Target, a response regulator from Rhodobacterales (possibly one domain of it): MKDRAVLCLDDEVLVAIDMADMLSENGFSDVSTAFTLRSAAELLERKEIGLAILDVNLGHGETSFEIARRVEEAGGTVVFASGYGAAQLPEEFRGNTILSKPIHERALTAALDRLE

Starting antibody Fv: VH: QVQLLESGGKLVKPGGSLRLSCAASGFTFSIYEDIWIRQAPGKGLEWISYISRKGTTIIYADSLMGRFTISRDNAKNSLYLQMNSLRTEDTAVYYCARRPFNPSEESNDFEIERHWGQGTLVTVSS VL: DIVMTQSPLSLPVTPGEPASISCRSSQSLLSSVGINLLEWYLQKPGQSPQLLIYLVSNRASGVPDRFSGSGSGTDFTLKISRVEAEDAGVYYCMQIRRLRHTFGGGTKVEIK

Computed backbone of the complex, before any changes:
């Protein structure tokens, strides 16, 4: 898992960077950040993402669900980050792991261990 | 021109409560993340809390011991700090500061700037 | 928390001479996206703090070019090439590498 390319998507730049740093500090060697749907979509055209940590609400009425579908269709794993619970997720994602913001290292590592 | 104005600072007895407000004008407040900072008389600057643009990520300094609550109302371009169980060591000038993190739609570039208010004095004394 | 240590604590300066202020962090401020997340502020007597430098070396709007910032990792420097009377005040560094931000203790610049 830690050799897989990781995408951290959040329109809140410092939050996205904080998540990426946490993953890098936990041994993930290929971590990318995106702050918009457009930049995330462009990244997916250049790189196969094995794990995506996606904020649900990206502002301006936009959600990360399109990116989530693309990652999963390519065989990757999607974890959602949210200030809310699973109720805001479409039925197709209700089985996905959700991390409550703010995300602490212990919660992240526990969630990633369960994905094995 | 961006302007931030804190209000609500006054004299309060220990154990009391007080709500500070920070009003923004000159641009849309909802695009930016915000922080509260305080400065005790004759002392340096102390960061006390952070709230993300959407209000979904909130972090406090450990020294607050859960006594303060940050919130925002994007429709009113306002930031709030609810202060409870006040102690004499909470006496300080309180500043709001806004950090505009605006990612570029064309790339992963972003800019960061900070705007500070004028401060509002909170005095906690019997 | 990341501890920010500034030196010197007090810096008397003759007008027209250079000044240099050091800020050291207990942990690297270099993020995984390749940028150092450090800011410099000036608080003039009787005023609120104002941003001088963001992301180590970028001057904020309206800041004169006599101010420059440099450094990486854990060691950062603010320089004033020729100090003017209006530069008197207390200078602070602040890290934003963590959402739990921290300030340095401050450096008081006084005009002799």
């Amino acid at each position: 898992m830690k050799d897989r390319a990781v995408l951290c998507l959040d329109d809140e730049v410092l939050v996205a960077i904080d998540m990426a740093d946490m993953l890098s500090e936990n041994g993930f060697s290929d971590v990318s950040t995106a702050f918009t749907l457009r930049s995330a979509a462009e990244l997916l055209e250049r790189k196969e993402i094995g794990l995506a940590i996606l904020d649900v609400n990206l502002g301006h009425g936009e959600t990360s669900f399109e990116i989530a579908r693309r990652v999963e269709e390519a065989g990757g794993t999607v974890v959602f980050a949210s200030g809310y619970g699973a109720a805001q997720l479409p039925e197709e994602f209700r089985g996905n792991t959700i991390l409550s913001k703010p995300i602490h290292e212990r919660a992240l590592t526990a969630a990633l261990d369960r994905l094995e | 021109q961006v302007q931030l104005l804190e209000s609500g600072g006054k004299l309060v007895k220990p154990g009391g409560s007080l709500r500070l407000s920070c009003a923004a004008s000159g641009f849309t407040f909802s695009i930016y993340e915000d922080i509260w900072i305080r400065q005790a008389p004759g002392k340096g600057l102390e960061w006390i809390s952070y709230i993300s643009r959407k209000g979904t990520t909130i972090i406090y300094a450990d020294s607050l011991m859960g006594r303060f609550t940050i919130s925002r109302d994007n429709a009113k371009n306002s930031l709030y700090l609810q202060m409870n169980s006040l102690r004499t060591e909470d006496t300080a000038v309180y500043y709001c500061a806004r950090r505009p993190f605006n990612p570029s739609e064309e790339s992963n570039d972003f800019e960061i700037e900070r705007h500070w208010g004028q401060g509002t004095l909170v005095t906690v004394s019997s | 928390d990341i501890v920010m240590t500034q030196s010197p604590l007090s810096l008397p300066v003759t007008p027209g001479e250079p000044a240099s202020i050091s800020c050291r962090s207990s942990q690297s401020l270099l993020s995984s996206v390749g940028i150092n997340l450090l800011e410099w502020y000036l608080q003039k007597p009787g005023q609120s703090p104002q941003l001088l430098i963001y992301l180590v070396s970028n001057r904020a709007s309206g800041v004169p070019d006599r101010f420059s910032g440099s450094g990486s990792g854990t060691d950062f420097t603010l320089k004033i090439s020729r100090v003017e009377a209006e530069d008197a005040g207390v200078y602070y560094c602040m890290q934003i590498r963590r959402l739990r931000h921290t300030f340095g203790g401050g450096t008081k610049v006084e005009i002799k």

The site combines acidic target residues (D10, D11, E12, D18, D21, E25, D55) with a nonpolar patch (V13, L14, V15, I17, F35). Binder residues are marked VH or VL, and unmarked residues are the target's. Numbering is sequential along each chain. All structures and binding effects are model predictions, and experiments might show otherwise.

## Design 1

Problem: VH E105 grazes T36 and R38, VL R97 salt-bridges D21 and E25, and VL L99 rests on L14 and D18. Are VH E105D, VL R97N and VL L99V together neutral for binding?

Solution: No, they are predicted to be detrimental. VL V99 keeps its partners, but the other two disengage. Losing the positive charge at VL 97 probably matters.

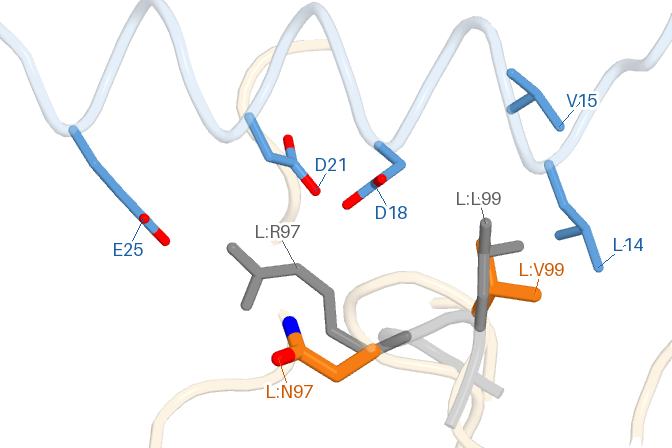
VL L99V and VL R97N near L14, D18, D21 and E25, with old side chains gray, new ones orange and target residues blue. In every panel, a dashed line is a polar contact in that particular model; the discussion ignores those that don't recur across predictions.

## Design 2

Problem: VL S32 hydrogen-bonds to D21, and VL R97 pairs with D21 and E25. Say we introduce VL S32V and VL R97K. Gain, loss or no real change?

Solution: A predicted gain, making this the working design. VL V32 keeps a backbone hydrogen bond to D21 and adds nonpolar contact with A20, which may help. VL K97 retains the E25 salt bridge.

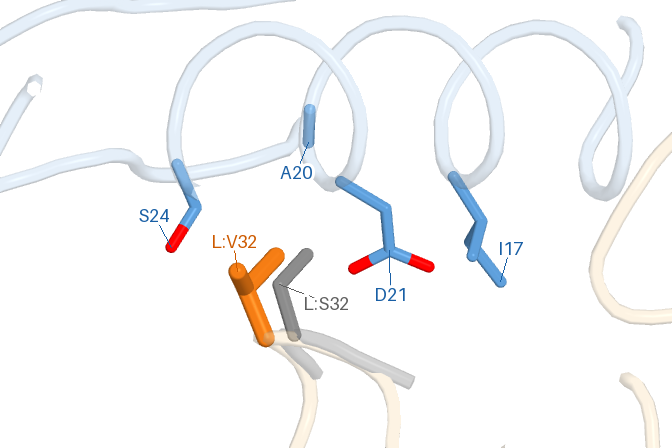
VL S32V beside A20, D21 and S24.

## Design 3

Problem: VH K54 salt-bridges D11 and D55, VH E105 now pairs with R38, and VL S31 hydrogen-bonds to D21. Would VH K54Q, VH E105R and VL S31V bind better or worse than the working design?

Solution: Worse, by prediction. VL V31 lies against I17 and D21, but those salt bridges and the hydrogen bond vanish, a likely cost on so charged a surface.

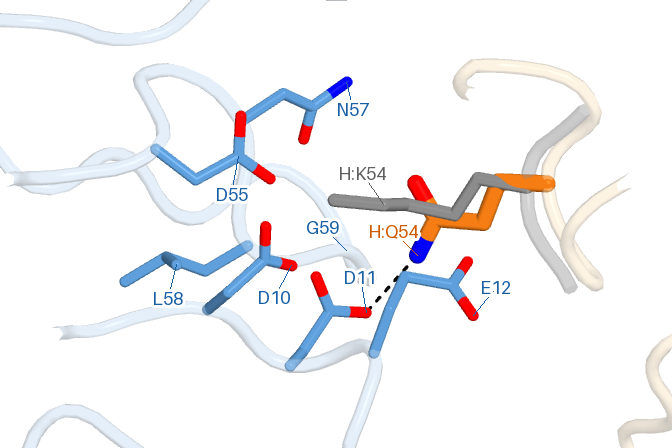
VH K54Q near D11, E12 and D55.

## Design 4

Problem: VH S52 touches E12, and VH T56 brushes G83 and K101. Do VH S52N and VH T56G lose or gain affinity?

Solution: They lose predicted affinity. VH N52 hydrogen-bonds to E12 and VH G56 stays peripheral, while VH T57 leaves V15. The loop may be unsettled.

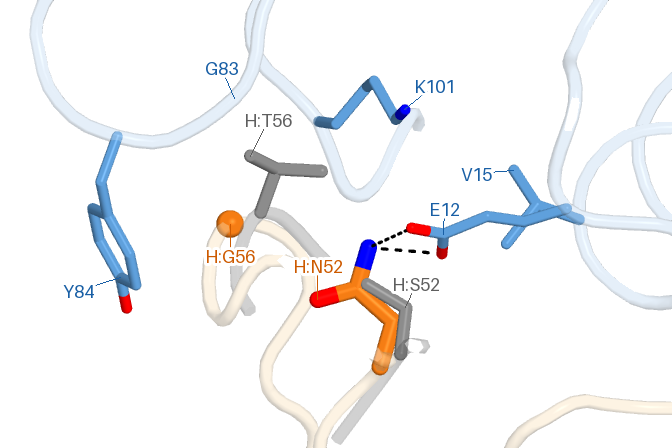
VH S52N and VH T56G near E12, V15 and G83.

## Design 5

Problem: VL V32 contacts A20 and D21, and VL L99 covers L14, V15 and D18. Are VL V32L and VL L99M neutral?

Solution: No, they are predicted to be strongly detrimental. VL L32 extends to S24 and V31, and VL M99 keeps the same partners. VH F110 leaves I17, but the contacts hardly explain so large a drop.

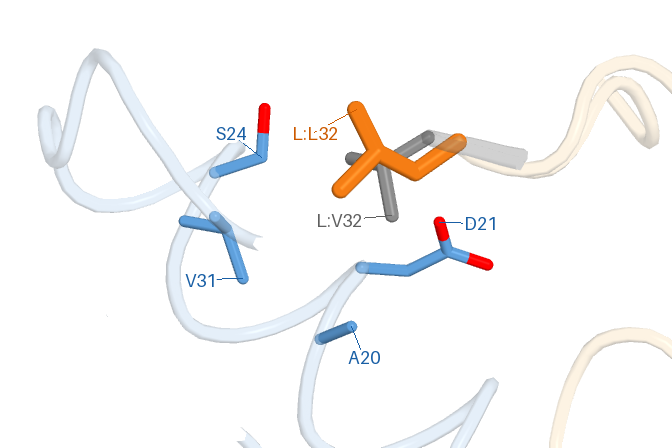
VL V32L among A20, D21, S24 and V31.

## Design 6

Problem: VH E33 touches L14 near the like-charged E12, VH S52 touches E12, and VL R98 salt-bridges E25. Say we make VH E33W, VH S52K and VL R98N. Gain, loss or no change?

Solution: A large predicted loss. VH W33 contacts E12, V13 and L14, and VH K52 pairs with D10, D11 and D55. However, VH R53 and VH K54 lose contacts with E12, perhaps through crowding, and VL N98 gives up E25.

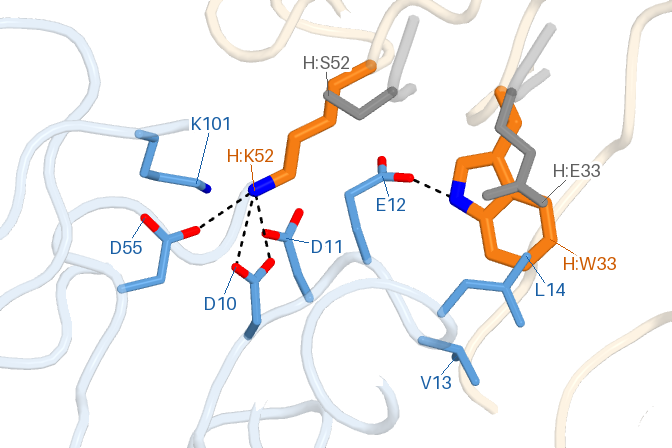
VH S52K and VH E33W near D10, D11, E12, L14 and D55.

## Design 7

Problem: VH R99 skims L14, VH F110 contacts V13, I17 and F35, and VL L99 covers L14, V15 and D18. Would VH R99Y, VH F110Y and VL L99W bind better or worse?

Solution: Worse, in the model. VH Y99 settles on L14, VH Y110 keeps its partners, and VL W99 adds a hydrogen bond to D18. These contacts leave the loss unexplained.

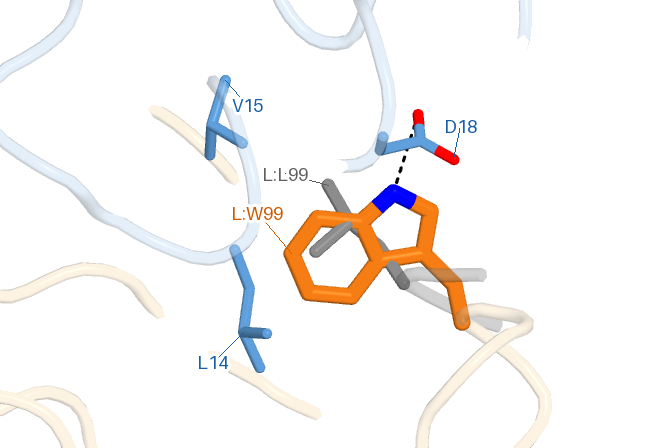
VL L99W against L14, V15 and D18.

## Design 8

Problem: VH S52 touches E12, and VL S31 hydrogen-bonds to D21. Do VH S52E and VL S31F lose or gain affinity?

Solution: Predicted affinity falls sharply, and the complex cannot be placed reliably. Glutamate may repel E12, and phenylalanine cannot supply serine's hydrogen bond.

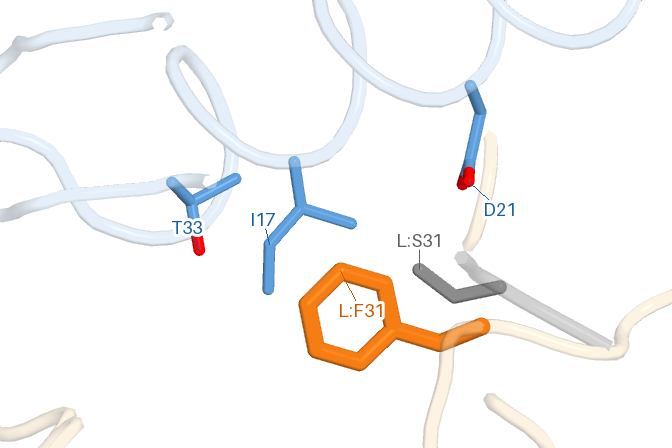
VL S31F, laid onto the earlier design's pose, near I17 and D21.

## Design 9

Problem: VH T57 contacts V15 and P102 and hydrogen-bonds to K101, while VL L99 covers L14, V15 and D18. Are VH T57Q and VL L99H neutral?

Solution: No, they are computed to be detrimental. VH Q57 keeps only P102, and VL H99 loses D18. Both probably fit less snugly around V15.

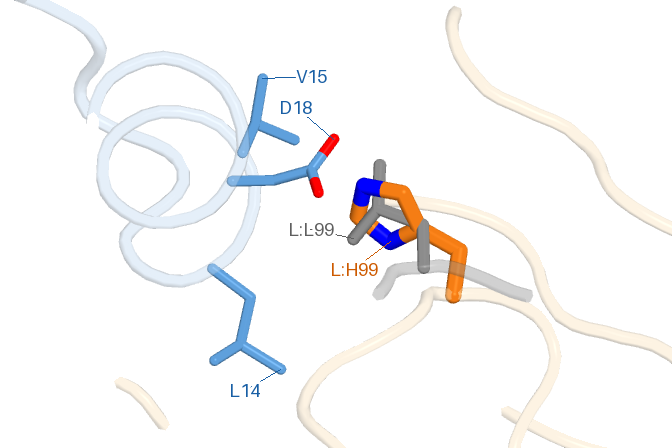
VL L99H beside L14, V15 and D18.

## Design 10

Problem: VL V32 contacts A20 and D21, and VL K97 salt-bridges E25. Say we make VL V32A and VL K97R. Gain, loss or no change?

Solution: A predicted loss, although VL A32 keeps its partners and VL R97 adds a salt bridge to D21. Alanine may bury too little surface, but the replacements cannot be separated.

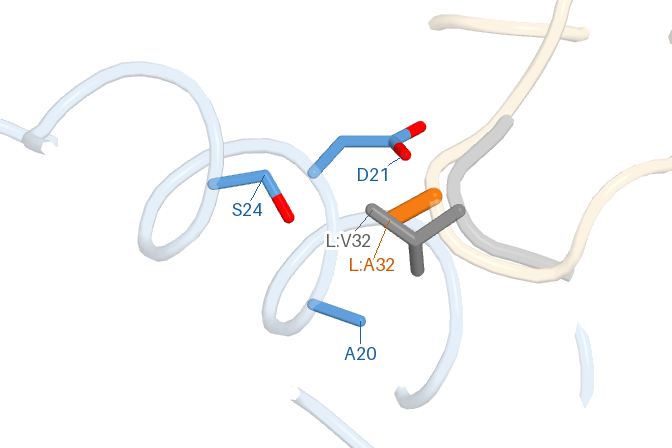
VL V32A beside A20 and D21.

## Design 11

Problem: VH Y50 grazes L14 and V15, and VH I58 grazes P102. Would VH Y50S and VH I58T bind better or worse?

Solution: Neither, as predicted binding is about the same. VH S50 loses contact and VH T58 stays marginal, suggesting that both positions contribute little. The working design stands.

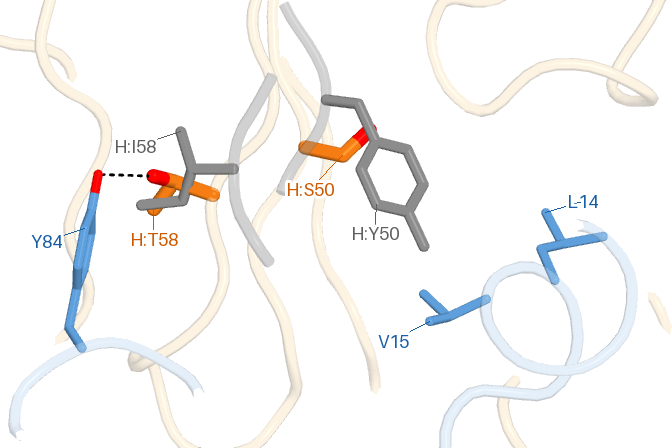
VH I58T and VH Y50S with L14, V15 and Y84.

## Design 12

Problem: VH P100 and VH I112 have no steady target contact. Do VH P100L and VH I112V lose or gain affinity?

Solution: They gain predicted affinity and join the working design. Neither new residue engages the target, but VH F101 gains L14 and VH P103 gains F35, while VH F110 leaves I17. CDR-H3 may be reshaped, though similar shifts occur in weaker designs.

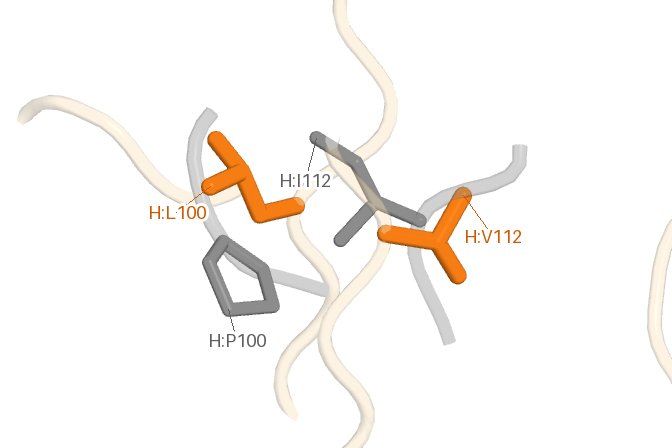
VH P100L and VH I112V, with no target residue close enough to draw.

## Design 13

Problem: VH R53 lies against E12 and bonds to it through its backbone, VL I35 brushes I17, and VL V56 has no steady contact. Are VH R53Q, VL I35V and VL V56A neutral?

Solution: No, they are predicted to be beneficial, and all three carry forward. VH Q53 holds E12 as before, neither VL residue engages the target, and VH F110 regains I17. A positive charge at VH 53 seems dispensable.

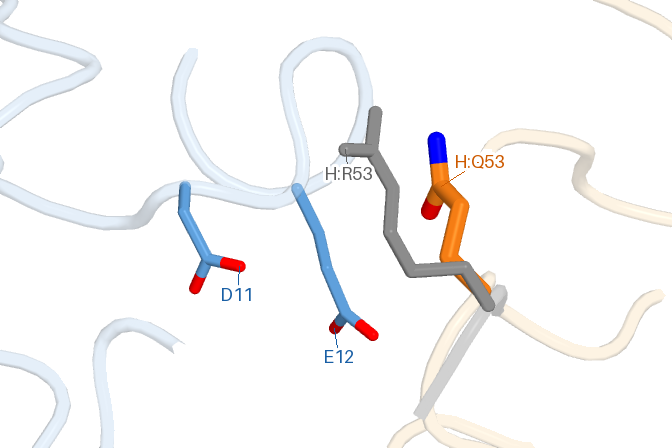
VH R53Q beside D11 and E12.

## Design 14

Problem: VH S52 hydrogen-bonds to E12, and VL V33 contacts I17 and T33. Say we make VH S52N and VL V33L. Gain, loss or no change?

Solution: A large predicted loss. VH N52 keeps E12, but VH T57 again leaves V15. VL L33 loses T33, and VL S31 loses its bond to D21. The larger side chains may displace their neighbours.

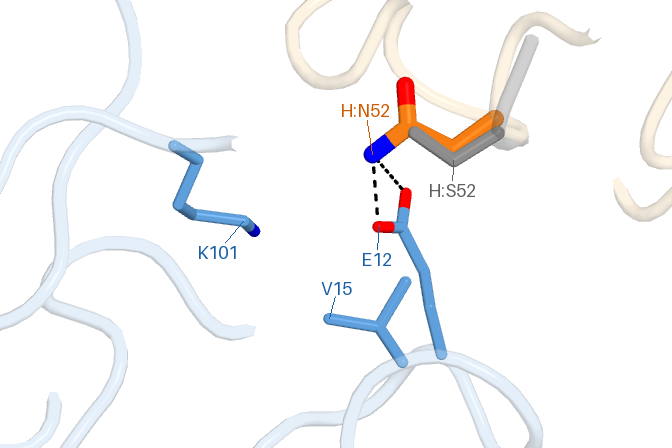
VH S52N near E12, V15 and K101.

## Design 15

Problem: VH Q53 holds E12, and VL S31 hydrogen-bonds to D21. Would VH Q53R and VL S31A bind better or worse?

Solution: Worse, by prediction. VH R53 adds a salt bridge to D11, but VL A31 loses the hydrogen bond and VH F110 leaves I17. The added ion pair apparently cannot compensate.

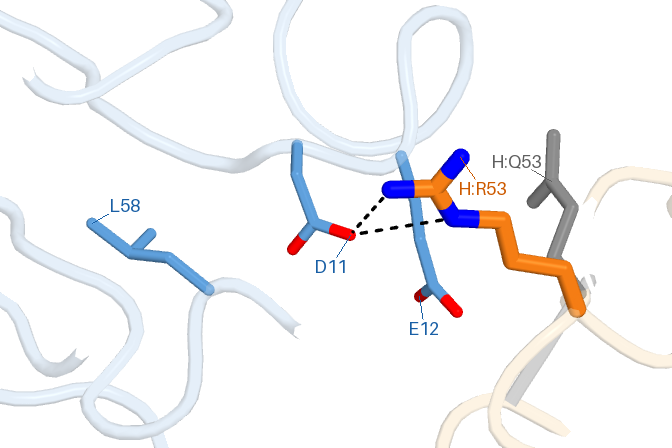
VH Q53R beside D11 and E12.

## Design 16

Problem: VL L37 skims I17 and D21, and VL H101 skims L14. Do VL L37H and VL H101V lose or gain affinity?

Solution: They lose predicted affinity. VL H37 stays marginal and VL V101 loses contact. VL R98 gains D18 and M22, while VH S52 and VH T57 loosen from E12 and P102, so the effect may be indirect.

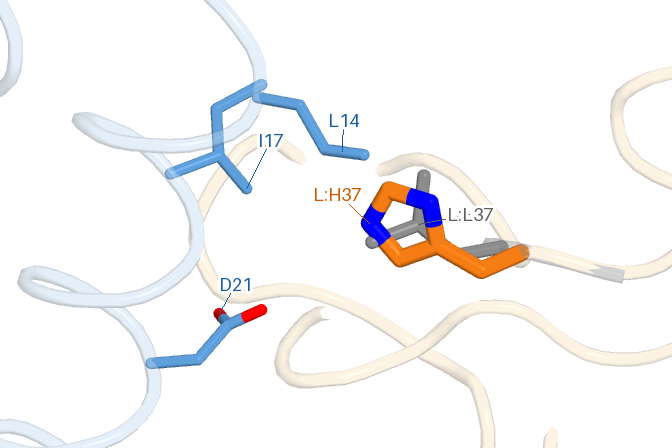
VL L37H near L14, I17 and D21.

## The resulting binder

Design 13 is the best overall, predicted to bind far better than the start, with a confidently modelled interface. It carries VH R53Q, VH P100L, VH I112V, VL S32V, VL I35V, VL V56A and VL R97K.

Final sequence: VH: QVQLLESGGKLVKPGGSLRLSCAASGFTFSIYEDIWIRQAPGKGLEWISYISQKGTTIIYADSLMGRFTISRDNAKNSLYLQMNSLRTEDTAVYYCARRLFNPSEESNDFEVERHWGQGTLVTVSS VL: DIVMTQSPLSLPVTPGEPASISCRSSQSLLSVVGVNLLEWYLQKPGQSPQLLIYLASNRASGVPDRFSGSGSGTDFTLKISRVEAEDAGVYYCMQIKRLRHTFGGGTKVEIK

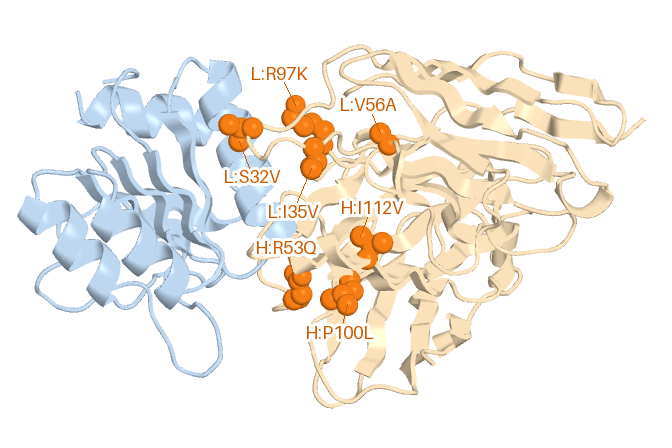
The final complex, with the target pale blue, the binder pale orange and changed side chains as orange spheres.

## What this target wants

The predictions favor positive charges at VH K54, facing D11 and D55, and at VL K97 and VL R98, facing E25. Small hydrogen-bonding serines suit VH 52 and VL 31, against E12 and D21.

The nonpolar patch favors hydrophobic cover from VH F101, VH P103, VH F110 and VL L99. Compact, branched side chains suit VH T57, VL V32 and VL V33.

Avoid removing those charges, enlarging VH 52 or VL 31–33, or replacing VL L99, since every such design has weaker predicted binding. Extra salt bridges do not guarantee a gain, whereas changes just outside the interface can accompany one. Because replacements always come in groups, each single-position preference remains an inference.